# Exploring a minibinder's interface with a bacterial NUDIX hydrolase

The target is a bacterial NUDIX hydrolase, from a family that cleaves nucleoside diphosphate derivatives. Its site combines helical surface with neighboring loops, and an 83-residue minibinder faced it mainly with three β-strands.

Target sequence: MYIAAYLVLIKDGKILLSKRKDTGYQDGNFSLVSGHFDGAETAKQCIIREAKEEANIKLTLDATNEVHVLHQLCPDKEYMGVFLKTDYWSGTIENLKPDKCDELTWFDLDNLPSNMVPEISSALENIKNGIFYSEFGW

Starting binder: GEIIPVIAKTKEEAEEAMKLLEKLMKELGLDGQELIPGKTIEAENAELDVDIEERDGKNFVAFFVWDKKNGRLYLLAAILIQV

All structures and binding effects here were computed rather than measured, so they may be mistaken. Each candidate was made from, and compared with, the running best. Residues belong to the binder unless labeled as the target's.

## 1. R55W and R72Y

R55, on strand 3, formed a salt bridge with target D62 and hydrogen-bonded to target Y88 while lying against it. R72, on strand 5, hydrogen-bonded to the backbone of target A40.

The modelled interface deteriorated sharply, and the candidate could not be placed reliably. Exchanging flexible, charged arginines for bulky aromatics may have cost polar pairing, but either substitution could have been responsible.

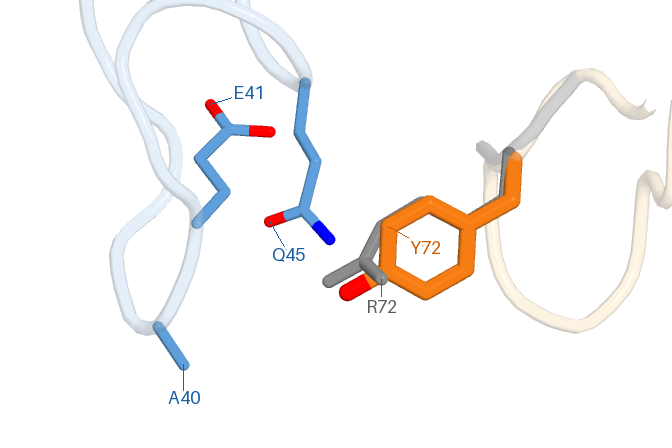
R72Y near target A40, E41 and Q45, overlaid on the earlier pose, with the old side chain gray, the new one orange and target residues blue. Only one of the repeated predictions is pictured each time, with dashes for its possible hydrogen bonds; the description keeps to bonds found in a majority of the models.

## 2. G71W and R72S

G71, in a loop, only grazed target R49, while R72 bonded to the backbone of target A40.

The pair was computed to be highly unfavorable, leaving no trustworthy binding arrangement. Tryptophan may have strained a loop suited to glycine, or serine may have lacked arginine's reach.

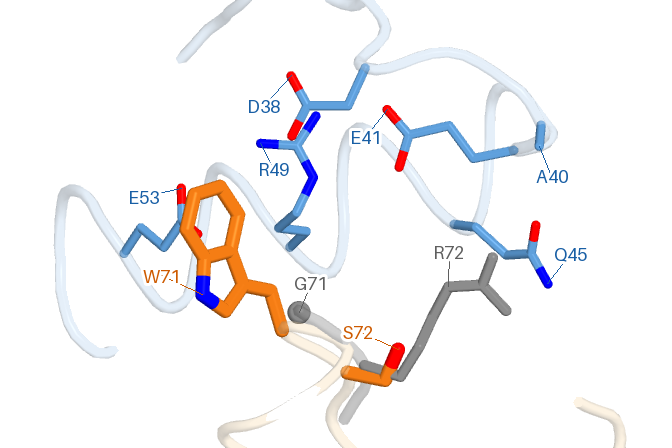
G71W and R72S overlaid on the earlier pose, near target D38, A40, R49 and E53.

## 3. I3L, I52M and L75P

I3, in the N-terminal loop, had no lasting target contact. I52, on strand 3, brushed target S90, and L75, on strand 5, rested against target T60.

The modelled interface improved, and all three substitutions entered the running best. The binder shifted: P75 met target I48, and L3 lay against target L61 with a backbone-to-backbone hydrogen bond, while M52 remained peripheral. I4 also reached target L61, and P5 met target T60 and D62. These gains apparently outweighed lost contacts with target Y88 and between F64 and target T60, though no single substitution could be credited.

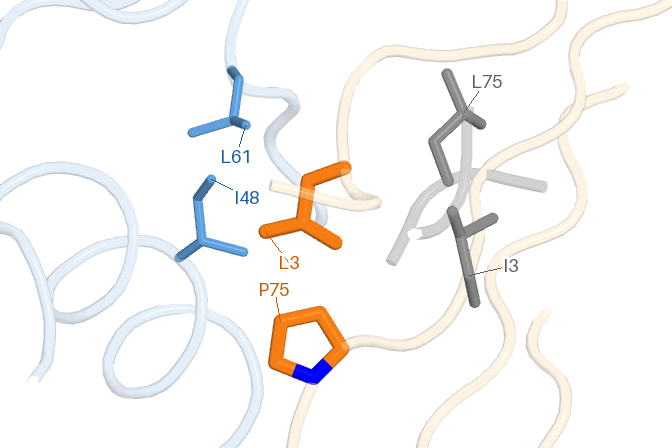
I3L and L75P near target I48 and L61, with the old binder overlaid on the new pose.

## 4. L24I

L24 sat in helix 1, without persistent contact with the target.

The modelled interface was essentially unchanged in quality, and the substitution was not kept. I24 also stayed clear of the target, as expected for a conservative exchange away from the site. D51 lost contact with target S90 at no evident cost.

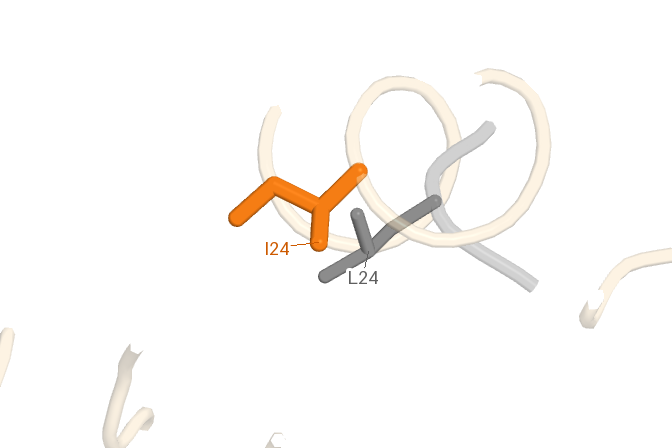
L24I, with no target residue close enough to show.

## 5. D51E and L73V

D51, on strand 3, paired with target K58 and touched target S90. L73, on strand 5, leaned on target K52 and made a backbone hydrogen bond to target E53.

This candidate was computed to be favorable and became the running best. E51 kept its predecessor's contacts and also lay against target K58. V73 likewise kept leucine's and added close contact with target E53, although I4 left target L61. Glutamate's extra methylene may have fitted along the lysine, and valine suits β-strands, but their contributions were not separated.

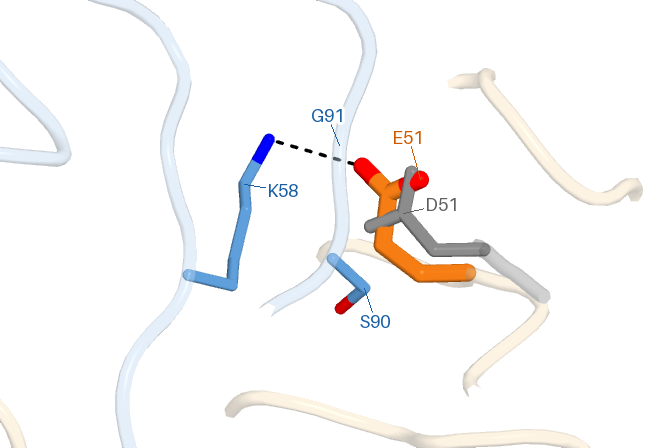
D51E beside target K58, S90 and G91.

## 6. E53D and P75D

E53, on strand 3, lay against target W89 and S90 and hydrogen-bonded to the latter. P75 covered target I48.

A large deterioration of the modelled interface followed, with no dependable placement. The shorter acid at 53 may have fallen short of the loop, while a charge at 75 would poorly suit a hydrophobic neighbor.

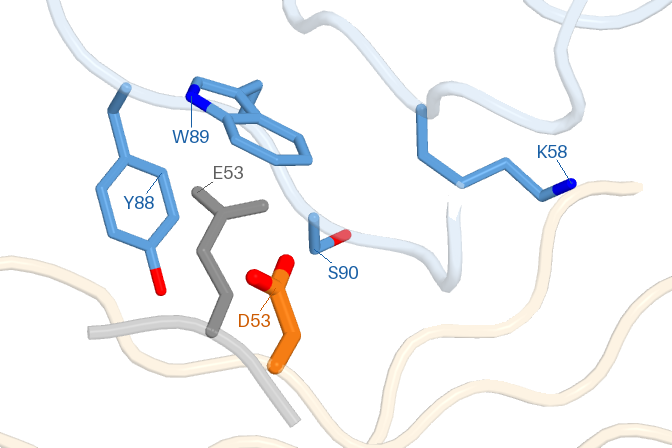
E53D near target K58, Y88, W89 and S90.

## 7. A78Q

A78, on strand 5, made only glancing contact with target T60.

The substitution improved the modelled interface and was carried forward. Q78 lay against target T60 and hydrogen-bonded to the backbone of target L59 and L61. L80 also reached target T60, while P5 left it and E53 lost its hydrogen bond to target S90. Glutamine's amide can both donate and accept hydrogen bonds, so it probably satisfied backbone groups that alanine could not engage.

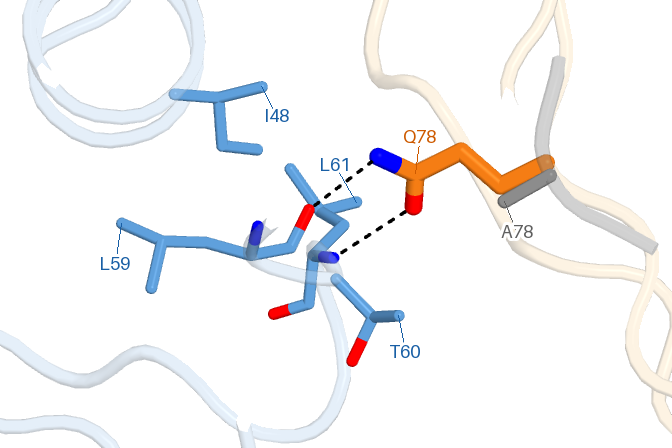
A78Q beside target I48, L59, T60 and L61.

## 8. D56V

D56, in the loop after strand 3, rested against target Y88 and hydrogen-bonded to it.

On its own, this substitution was computed to be strongly unfavorable, and the binder's position became uncertain. Valine's side chain cannot hydrogen-bond, and its branching may also have disturbed a loop shape that aspartate supported.

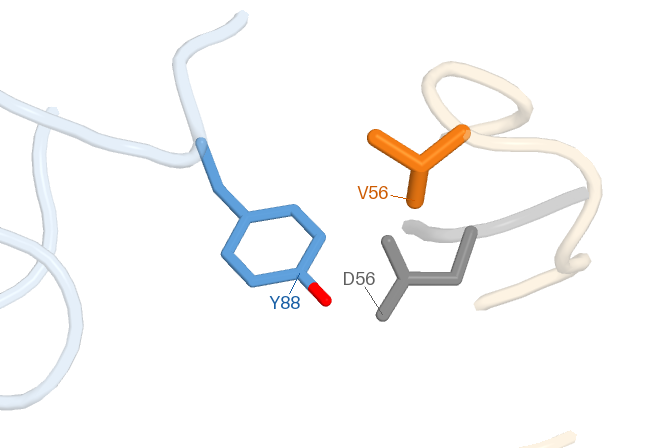
D56V next to target Y88.

## 9. L3Y, E51T and F64I

L3 by now only skimmed target Q45 and L61. E51 paired with target K58 and touched target S90, while F64, on strand 4, lay across target K58 and T60.

The modelled interface deteriorated greatly. Y3 remained marginal, T51 traded the salt bridge for a hydrogen bond to target S90, and I64 had no stable target contact. V73 also let go of target E53, though P75 reached target Q45. Losing both charge pairing and aromatic cover around target K58 was a plausible cause.

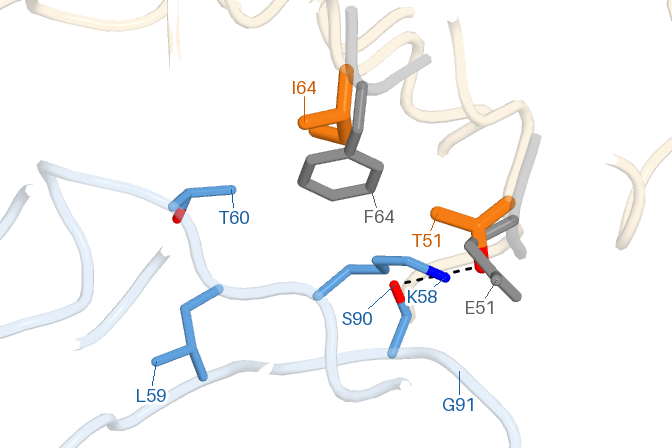
E51T and F64I near target K58, T60 and S90.

## 10. R55M and L80M

R55 now hydrogen-bonded to target T60, paired with target D62 and lay against target Y88. L80, on strand 5, touched target T60.

The combination was computed to be unfavorable. M80 preserved leucine's contact, but M55 retained only the one with target Y88. P75 gained target Q45, while P5, E53 and D56 lost close contact with target D62, W89 and Y88, respectively. Methionine probably replaced arginine's hydrocarbon stem without substituting for its polar tip, though L80M may have contributed.

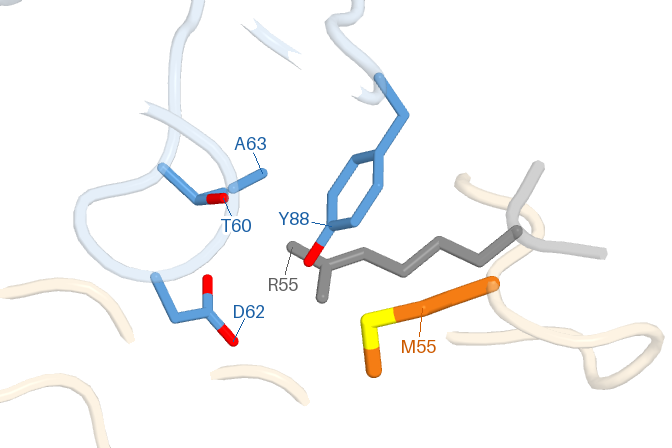
R55M near target T60, D62 and Y88.

## 11. E2V and Q78Y

E2, in the N-terminal loop, grazed target Q45. Q78 touched target T60 and bonded to the backbone of target L59 and L61.

The modelled interface held about level, so the running best stayed. V2 remained peripheral. Y78 lost the bond to target L59 but kept the other and lay against target T60 and L61. Elsewhere, G1 bonded to the backbone of target A40, P75 met target R49, and P5 left target D62. The gains and losses seemingly balanced.

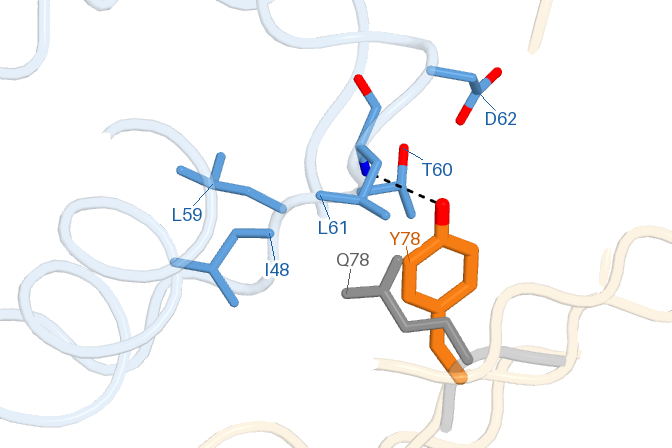
Q78Y beside target L59, T60 and L61.

## 12. D49E, D56Y and R72I

D49, on strand 3, formed salt bridges with target K52 and K58, and D56 bonded to target Y88. R72 now paired with target D38, E50 and E53, despite the like charge of target R49 nearby.

Together, these substitutions were computed to be very unfavorable. E49 kept its salt bridges, and Y56 still touched target Y88, bonding through its own backbone. I72, however, scarcely reached the acidic patch. E53 lost target W89 and S90, and I7 replaced P5 against target D62. The missing arginine salt bridges offered a likely explanation, but removing D56 had already been costly by itself.

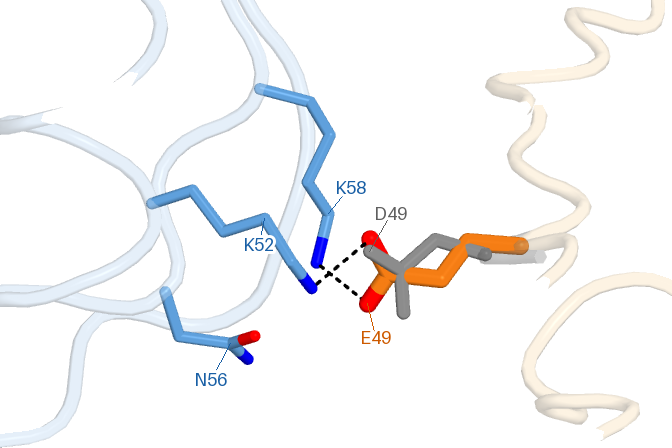
D49E near target K52, N56 and K58.

## 13. L3I, E51K and Q78R

L3 lightly touched target Q45 and L61, E51 paired with target K58, and Q78 bonded to the backbone of target L59 and L61.

The modelled interface deteriorated severely, and no credible arrangement emerged. Lysine at 51 would repel target K58, and arginine might not reproduce glutamine's backbone bonding, but neither effect was isolated.

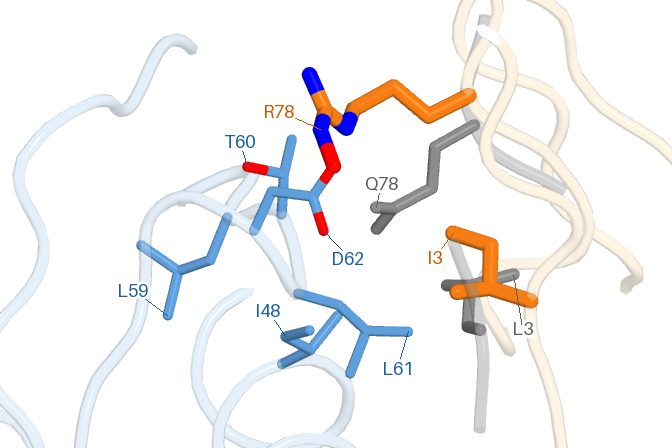
Q78R and L3I near target I48, L59, T60 and L61.

## 14. E54A and R55N

E54, on strand 3, just brushed target Y88, whereas R55 engaged target T60, D62 and Y88.

The computed outcome was highly unfavorable, with the binder's placement unresolved. Short, neutral asparagine probably could not span the same partners as arginine, although E54A might also have mattered.

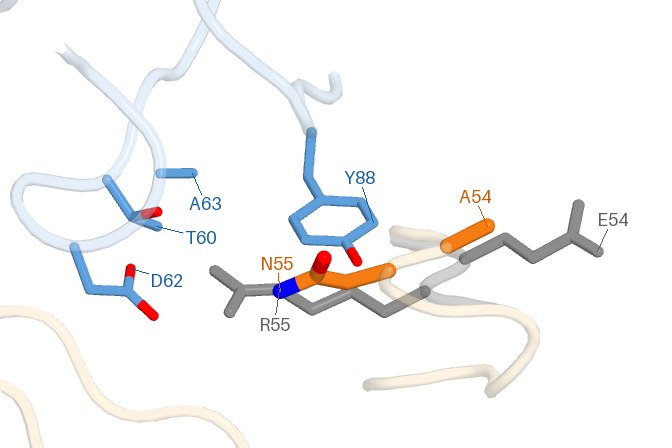
E54A and R55N overlaid on the earlier pose, near target T60, D62 and Y88.

## 15. E51D, M52I and P75L

These substitutions restored starting residues. E51 engaged target K58 and S90, M52 skimmed target S90, and P75 rested on target I48.

The modelled interface deteriorated drastically, leaving no reliable complex to inspect. Residues tolerated at the start may no longer have suited the shifted binder, but the responsible position remained unclear.

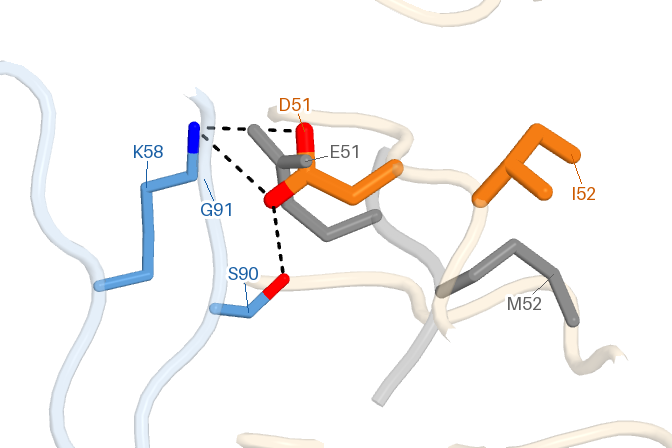
E51D and M52I near target K58, S90 and G91.

## 16. R55K

R55 linked target T60, D62 and Y88, and lysine offered the same charge with a smaller tip.

The exchange was computed to be unfavorable. K55 kept the salt bridge and hydrogen-bonded to target Y88 instead of target T60. P5, E53 and D56 again lost close contact with target D62, W89 and Y88. Charge alone thus appeared insufficient, and arginine's broad guanidinium group may have helped seat this whole edge.

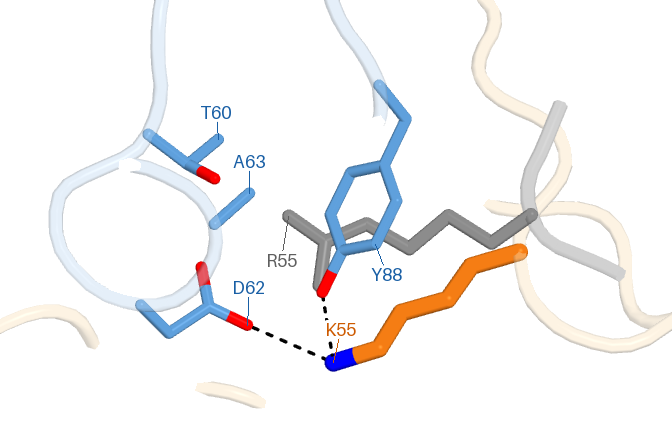
R55K near target T60, D62 and Y88.

## What the predictions favor

Candidate 7 was the overall best, carrying I3L, D51E, I52M, L73V, L75P and A78Q. Its interface was confidently modelled and computed to be far more favorable than the starting one.

Final binder: GELIPVIAKTKEEAEEAMKLLEKLMKELGLDGQELIPGKTIEAENAELDVEMEERDGKNFVAFFVWDKKNGRVYPLAQILIQV

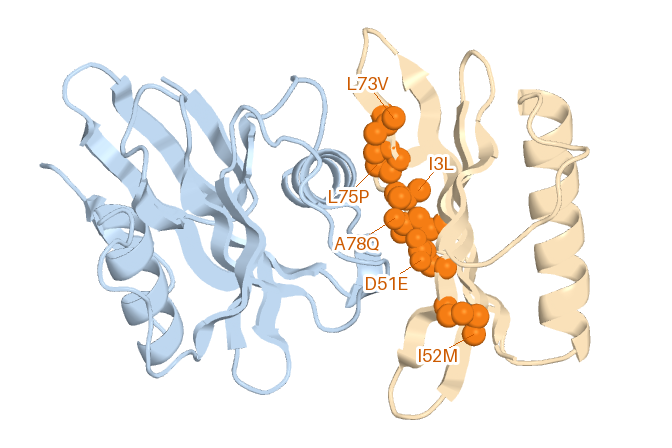
The final complex, with the target pale blue, the binder pale orange and side chains that differ from the start as orange spheres.

The predictions favor matching the target's charges locally: acids at 47, 49 and 51 facing target K52 and K58, arginine at 55 facing target D62, and arginine at 72 facing target D38, E50 and E53. They also favor aspartate at 56 beside target Y88 and a hydrogen-bonding side chain at 78 that reaches the backbone around target L61, with glutamine preferred to alanine and tyrosine apparently tolerated.

Around these polar contacts, the best model placed aromatic F64 over target K58 and T60, W66 over target I48 and K52, compact V73 and P75 against the helix, and E53 against target W89 and S90.

The predictions argue most directly against valine at 56 and even the conservative lysine at 55. Evidence from combined substitutions also discourages removing R72 or F64, neutralizing or reversing the charge at 51, and putting an acid at 75.